# Designing a minibinder along a strand of a bacterial Ig-like domain

A leucine juts from a strand of the target, a bacterial Ig-like domain-containing protein from Erysipelotrichaceae. The starting design, a 66-residue minibinder, covers it with side chains from its first helix and first strand, while that binder strand pairs with the target's through backbone hydrogen bonds.

Target sequence: MKAKRIVALTLLTCLLMGCQQADKTAKNDQSTVELIQTDDNWGIALSSTDVSNTGLTLICSQNGGEITGELQTGEKYWIEEKVDGKWQELSTPEKPIWQDLSYTIKMQNLTQWDIQWSDLYGTLPQGEYRIGKEIQDFRGGSDYDEKAYYAEFVIE

Starting binder: SEELLRELRRELQAKADAADPSQAPRVARELAAYARRVLREAGVKANIMLVVKFGKGLPEYPFNLQ

This is the structural model for those sequences.
Amino acid sequence: MKAKRIVALTLLTCLLMGCQQADKTAKNDQSTVELIQTDDNWGIALSSTDVSNTGLTLICSQNGGEITGELQTGEKYWIEEKVDGKWQELSTPEKPIWQDLSYTIKMQNLTQWDIQWSDLYGTLPQGEYRIGKEIQDFRGGSDYDEKAYYAEFVIE
Amino acid sequence: SEELLRELRRELQAKADAADPSQAPRVARELAAYARRVLREAGVKANIMLVVKFGKGLPEYPFNLQ
Repeated sequence: MKAKRIVALTLLTCLLMGCQQADKTAKNDQSTVELIQTDDNWGIALSSTDVSNTGLTLICSQNGGEITGELQTGEKYWIEEKVDGKWQELSTPEKPIWQDLSYTIKMQNLTQWDIQWSDLYGTLPQGEYRIGKEIQDFRGGSDYDEKAYYAEFVIE
Repeated sequence: SEELLRELRRELQAKADAADPSQAPRVARELAAYARRVLREAGVKANIMLVVKFGKGLPEYPFNLQ
């Protein structure tokens, strides 16, 4: 067991030398760090980055989990707003028509999707939101399991 | 383990705040490596993603920590 007393002495020495503030030029006060955890049985976690009032970058992390087929998703997404503590799906001016396309989610990897929602939702006002996607564990034909996943975001 | 993640997040935030943004790719990788080590030593097996951003309009750096 090694105590970290040497670190404390080093800090004291810097203070005593009168240069204690000479190297304090931290200019990165706009940085953000997020840790996103899920207990998901497919090892999936969604998060959002580069959020604007017309779109975001959606990040899908896959790691671990119990998958029996191939993880897939499609073009479809939806947005919900938190209103009085409850998630409420946003209306669209026209019913969306989604291409019948599927995409594999690569295991033990990160996948990114650019989402531009202005055609469906216009410009979103200030609020608390989440974007949803359905992900399948696809085993062939009609043999699949499906779950909805969400990434929360804020428009300020 | 919630206390551990809260403390880890605070530690990573402090390191990111002190970093030179011109070294962002390197610093982000170092933060991820540190976080992985902390989680491994604590026996945390949860699926965790780290996202680091060094400033408005700058790239974000996502990592799987497993």

Every structure and outcome here comes from computation, with no assay behind it. Each trial makes a mutation in the template, meaning the best design so far, and is judged against it.

## Around the target's L35

Q: L8, in the binder's first helix, rests against that leucine, the target's L35. Is L8->W likely to harm binding?

A: Yes, it is predicted to be harmful. The variant has no reliable modelled placement on the target, so there are no new contacts to inspect. Tryptophan may be too bulky for the space that leucine fills.

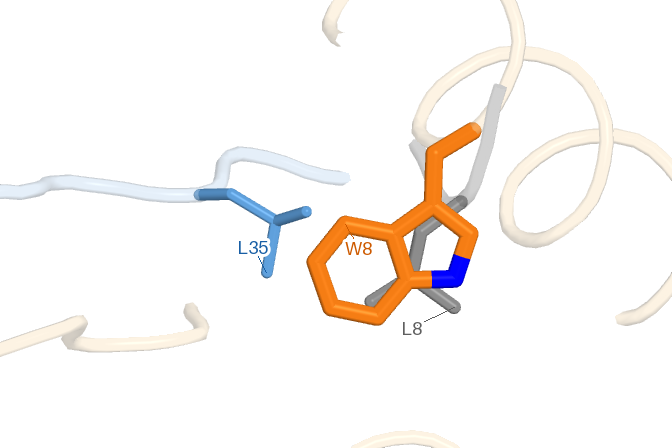
L8->W beside target L35, overlaid on the template's pose, with the old side chain gray, the new one orange and the target blue. Throughout, dashed lines are the polar contacts of just the one model drawn; the text follows the consensus of the predictions, so the two can differ.

Q: The binder's L50 meets target L35 from the first strand. Does L50->H weaken or strengthen the predicted grip?

A: It weakens it, and the binder's position becomes uncertain. A polar histidine ring is probably a poor partner for a hydrocarbon side chain.

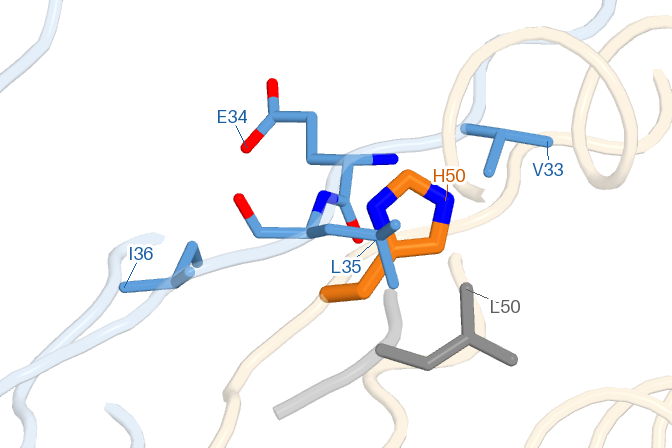
L50->H overlaid on the template's pose, with target V33, E34, L35 and I36.

## The binder's paired strand and the loop beyond it

Q: L58 lies in a binder loop and has no lasting contact with the target. Is the L58->I variant expected to lose or gain affinity?

A: It gains predicted affinity, and I58 joins the template. Isoleucine makes no lasting contact either, but elsewhere binder L5 now meets target Q37, binder M49 lies against target I36, and binder K53 forms a salt bridge with target E34. The effect seems indirect: isoleucine branches closer to the backbone and may change how the loop sets the neighboring strand.

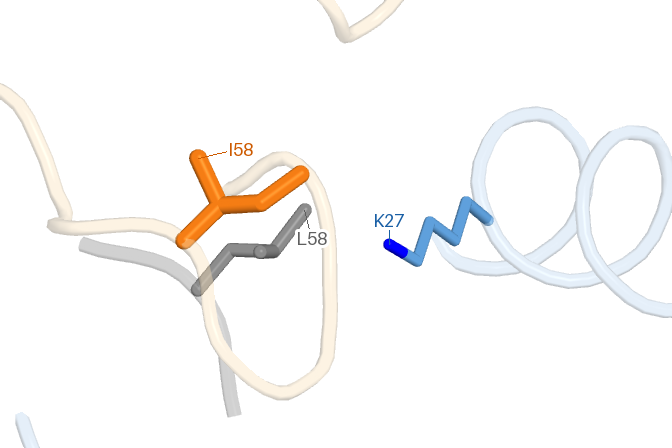
L58->I near target K27, with the old binder overlaid on the new pose.

Q: Binder V51 pairs its backbone with that of target E34. Up, down or flat: where does V51->L send predicted binding?

A: Down. No dependable complex emerges. Leucine can make the same backbone bonds, so the likely trouble is its longer side chain or its weaker preference for strands.

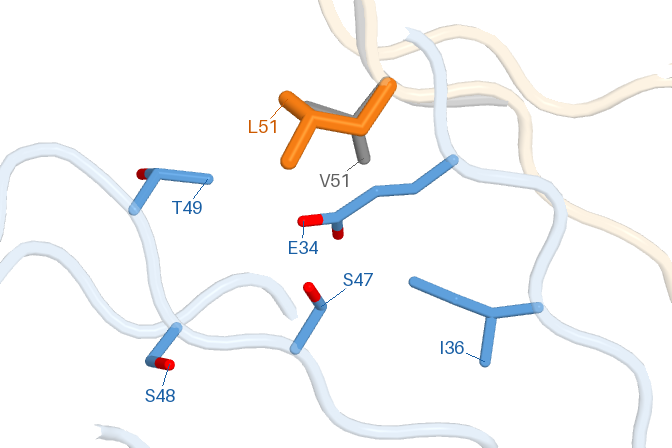
V51->L overlaid on the template's pose, with target E34, I36, S47, S48 and T49.

Q: Binder M49 pairs its backbone with target I36 and nestles among the target's I36, A45, S47, I59 and S61. What is the verdict on M49->A: a help, a hindrance or neither?

A: A hindrance, by prediction, and the binder no longer settles clearly on the target. Alanine's methyl group presumably leaves bare the patch that the long, flexible methionine covers.

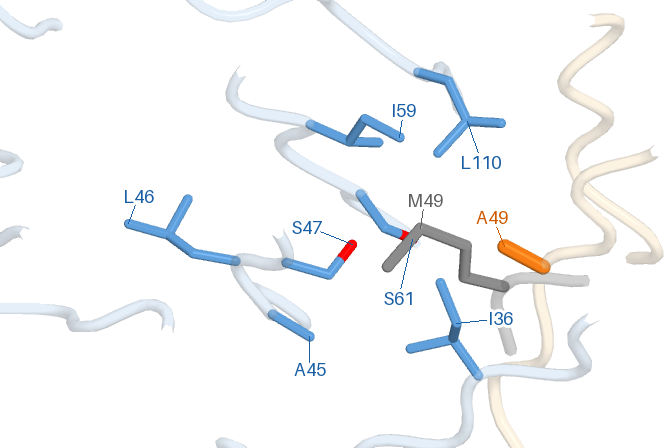
M49->A among target I36, A45, S47, I59 and S61.

## Toward the start of the target's strand

Q: D17, in the binder's first helix, hydrogen-bonds to target S31. Is reversing its charge with D17->R likely to hurt binding?

A: No, it is predicted to be beneficial, and R17 is carried forward. The arginine lies along the target's N28, D29 and S31, bonds backbone to backbone with N28, and hydrogen-bonds to the main chain of D29 and S31. Binder R9 and Q13 also come to rest on target V33. Arginine's reach and hydrogen-bond donors probably suit this stretch of exposed carbonyls, and its charge may suit the acidic D29.

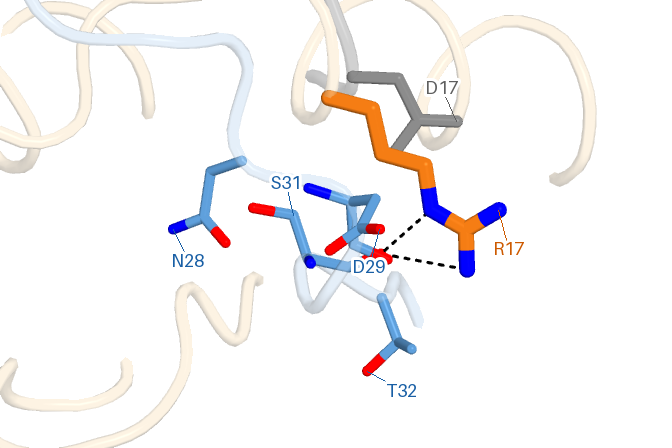
D17->R with target N28, D29, S31 and T32.

Q: G57, in the binder's loop, has no consistent contact with the target. Would G57->D loosen or tighten the computed grip?

A: It loosens it greatly, leaving no trustworthy pose. Contacts do not explain this. Glycine permits backbone angles that other residues resist, and the loop may need that freedom.

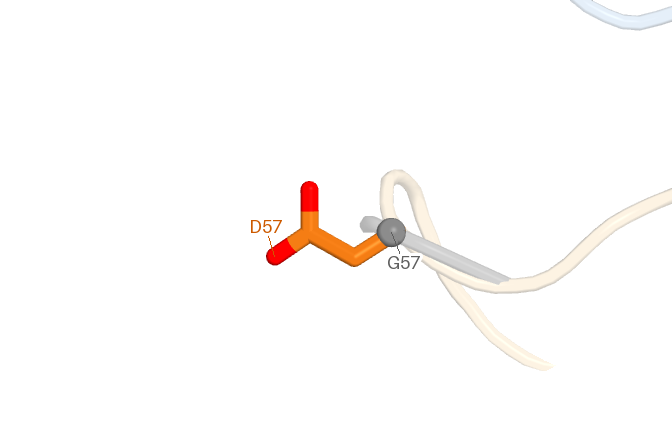
G57->D overlaid on the template's pose, with no target residue close enough to draw.

Q: K53 ends the binder's first strand, pairing with the backbone of target T32 and lying against target E34 in a salt bridge. Does K53->R lose or gain modelled affinity relative to the template?

A: It gains a great deal in the prediction, and R53 enters the template. The backbone pairing and salt bridge persist, but the binder shifts. Target N63 now forms new hydrogen bonds with binder N47 and the backbone of binder I48, and touches binder M49. Some packing is given up, including binder L12 against target L35. Arginine's longer, broader side chain may hold the salt bridge while letting the strand's other end seat better.

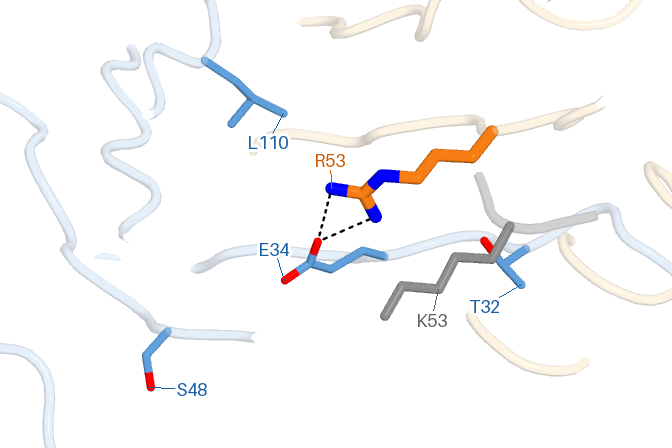
K53->R with target T32, E34, S48 and L110.

## Along the binder's strands

Q: Just before the first strand, binder N47 touches target T38, pairs with its backbone, and hydrogen-bonds to the side chain and backbone of target N63. Is predicted binding up, down or flat with N47->Y?

A: Sharply down. In a shifted pose, tyrosine keeps the T38 backbone pairing and touches target G64, but the bonds to N63 disappear. A large ring probably cannot put its polar group where the small amide does.

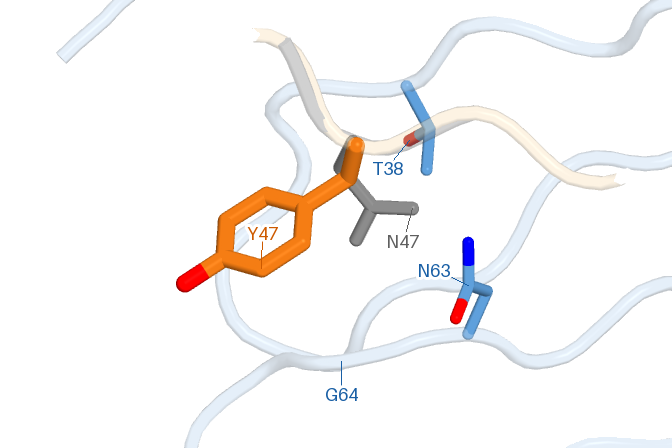
N47->Y with target T38, N63 and G64, the old binder overlaid on the new pose.

Q: Binder L50 still leans on target L35. Would the larger but still hydrophobic L50->F be a help, a hindrance or neither?

A: A large predicted hindrance. Phenylalanine reaches target V33 as well as L35, yet the binder moves, and its N47, I48 and M49 lose their newly gained contacts with target N63. The extra bulk seems to buy local packing at the cost of the fit farther along.

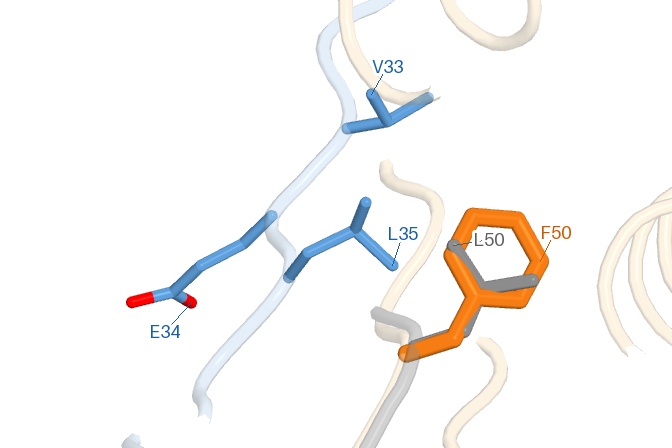
L50->F with target V33, E34 and L35, the old binder overlaid on the new pose.

Q: P62, in the binder's second strand, sits against target N109. Is P62->S likely to be harmful?

A: Yes, the predicted harm is large. Serine only grazes target L110. Binder I48 and M49 lose touch with target N63, and M49 also leaves target Q108. Proline's ring may supply both a packing surface and a rigidity that positions the strands.

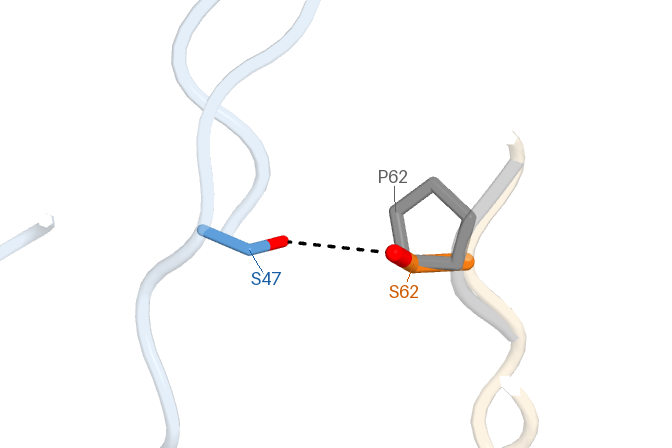
P62->S near target S47, with the old binder overlaid on the new pose.

Q: In the current template, binder V51 touches target L110 besides pairing with target E34. In this setting, does V51->L weaken or strengthen the modelled grip?

A: It weakens it greatly. Leucine keeps the backbone pairing but lies against target E34 and T49 instead of L110, and binder N47, I48 and M49 lose contacts with target N63. Together with the earlier trial, this suggests that compact valine keeps the strand better seated.

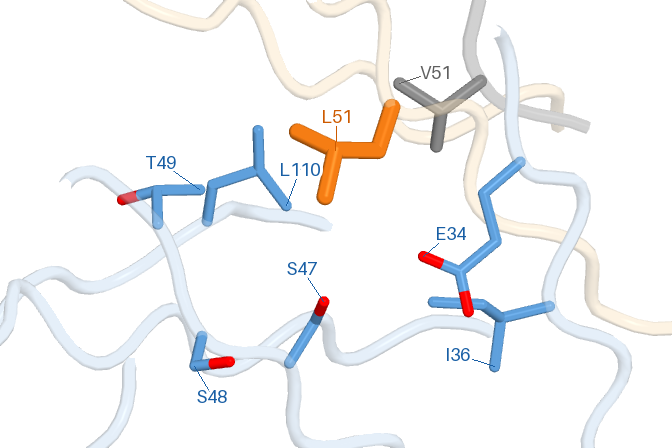
V51->L with target E34, I36, T49 and L110.

## The target's loops at N28 and N63

Q: Binder R17 stretches along the target's N28, D29 and S31. Is the reversal R17->D expected to lose or gain affinity?

A: It loses much predicted affinity. Aspartate offers only a hydrogen bond to target S31, without the contacts to N28 and D29. Arginine's hold on this loop therefore appears to matter with binder R53 in place too.

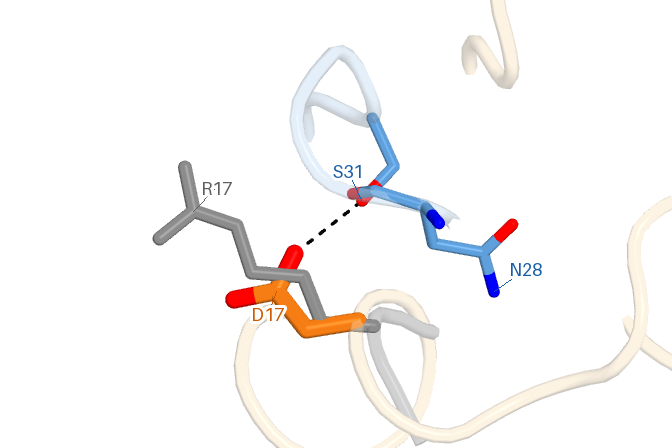
R17->D with target N28 and S31, the old binder overlaid on the new pose.

Q: Binder N47 links the target's T38 and N63 through hydrogen bonds. Up, down or flat: what does N47->W do to computed binding?

A: Down, by a wide margin. The pose changes, and tryptophan keeps the T38 backbone pairing while lying on target N63 and G64 without hydrogen-bonding to them. As with tyrosine, aromatic surface seems a poor substitute for the amide's bonds.

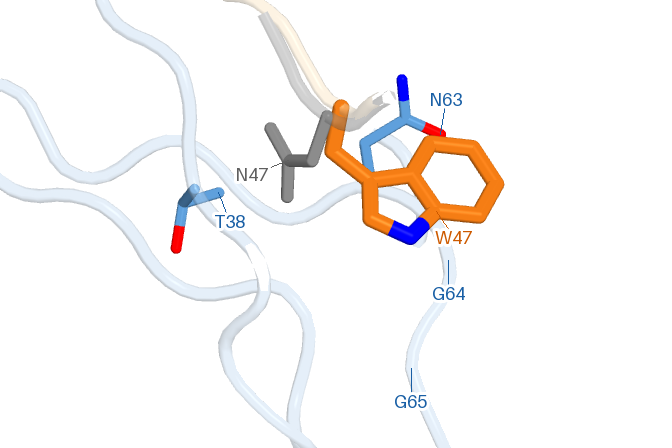
N47->W with target T38, N63, G64 and G65, the old binder overlaid on the new pose.

Q: From the binder's second strand, N64 touches target N63 and hydrogen-bonds to it. Does N64->H help, hinder or do neither?

A: It is predicted to hinder severely. Histidine touches the target's N63, Q108 and L110, and its hydrogen bond goes to the backbone of Q108 instead. The binder repositions, and its N47 and I48 lose their bonds to target N63. The larger ring probably disrupts a polar network that asparagine fits.

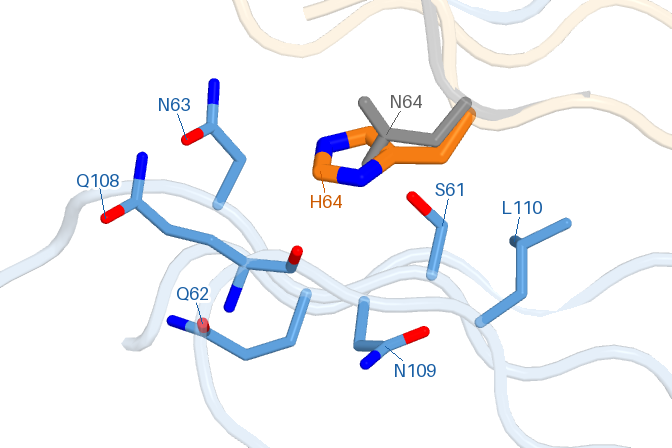
N64->H with target N63, Q108 and L110, the old binder overlaid on the new pose.

## The helix-facing side of the target's strand

Q: Binder L50 makes a nonpolar contact with target L35. Is L50->R likely to damage binding?

A: Yes, the prediction is much worse, with no convincing placement of the binder. Burying a charge beside leucine is probably costly. Since histidine and phenylalanine also fare worse, this position seems to select for both shape and hydrophobicity.

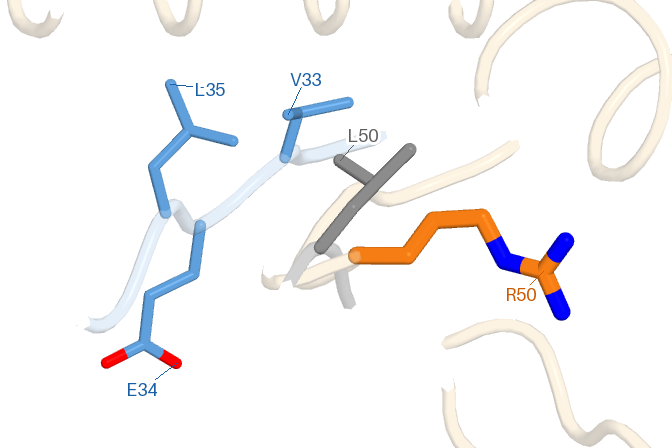
L50->R overlaid on the template's pose, with target V33, E34 and L35.

Q: A16, in the binder's first helix, only brushes the target's S31 and V33. Does A16->G weaken or strengthen the expected grip?

A: Neither. The predicted grip is essentially unchanged, and the template keeps alanine. Glycine's backbone hydrogen-bonds to target N28, and that of binder R53 to target S31. The methyl group may contribute little, or the new bonds may offset its loss.

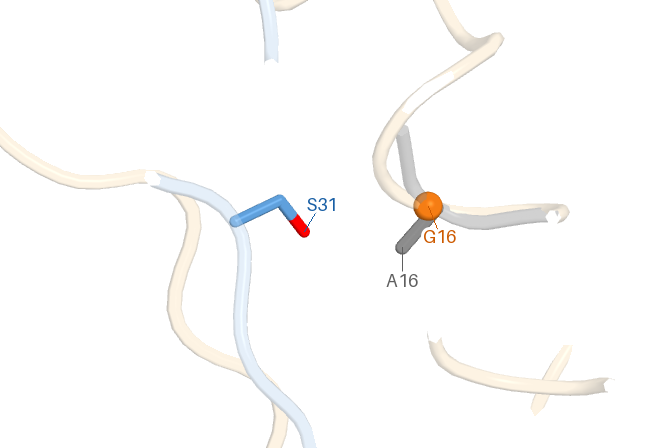
A16->G near target S31, with the old binder overlaid on the new pose.

## The whole interface

The best design carries D17->R/K53->R/L58->I and is predicted to bind far better than the starting one.

Final binder: SEELLRELRRELQAKARAADPSQAPRVARELAAYARRVLREAGVKANIMLVVRFGKGIPEYPFNLQ

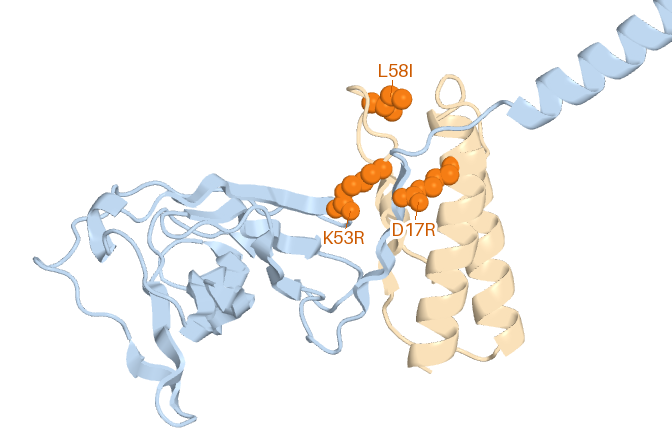
The final complex, with the target pale blue, the binder pale orange and the side chains of D17->R/K53->R/L58->I as orange spheres.

The predictions favor a binder that pairs its backbone with the target's strand, with binder N47, M49, V51 and R53 opposite target T38, I36, E34 and T32. In the middle they favor closely fitted nonpolar side chains: leucines at binder positions 8 and 50 against target L35, a long methionine at 49 and a compact valine at 51.

At the ends they favor polar groups. Arginine at binder position 17 follows the target from N28 to S31, and arginine at 53 bridges to target E34. At the other end, asparagines at binder positions 47 and 64 hydrogen-bond to target N63, whose contacts erode in many of the poorer variants. Glycine at binder position 57, isoleucine at 58 and proline at 62 are also preferred, perhaps for the shape they give the chain.

The predictions argue against extra bulk at binder positions 8, 50 and 51, polar or charged side chains at 50, aromatic rings at 47 and 64, aspartate at 17 or 57, and trimming M49 or P62. A mutation that adds local contacts can still lower predicted binding when the binder loses its fit around target N63.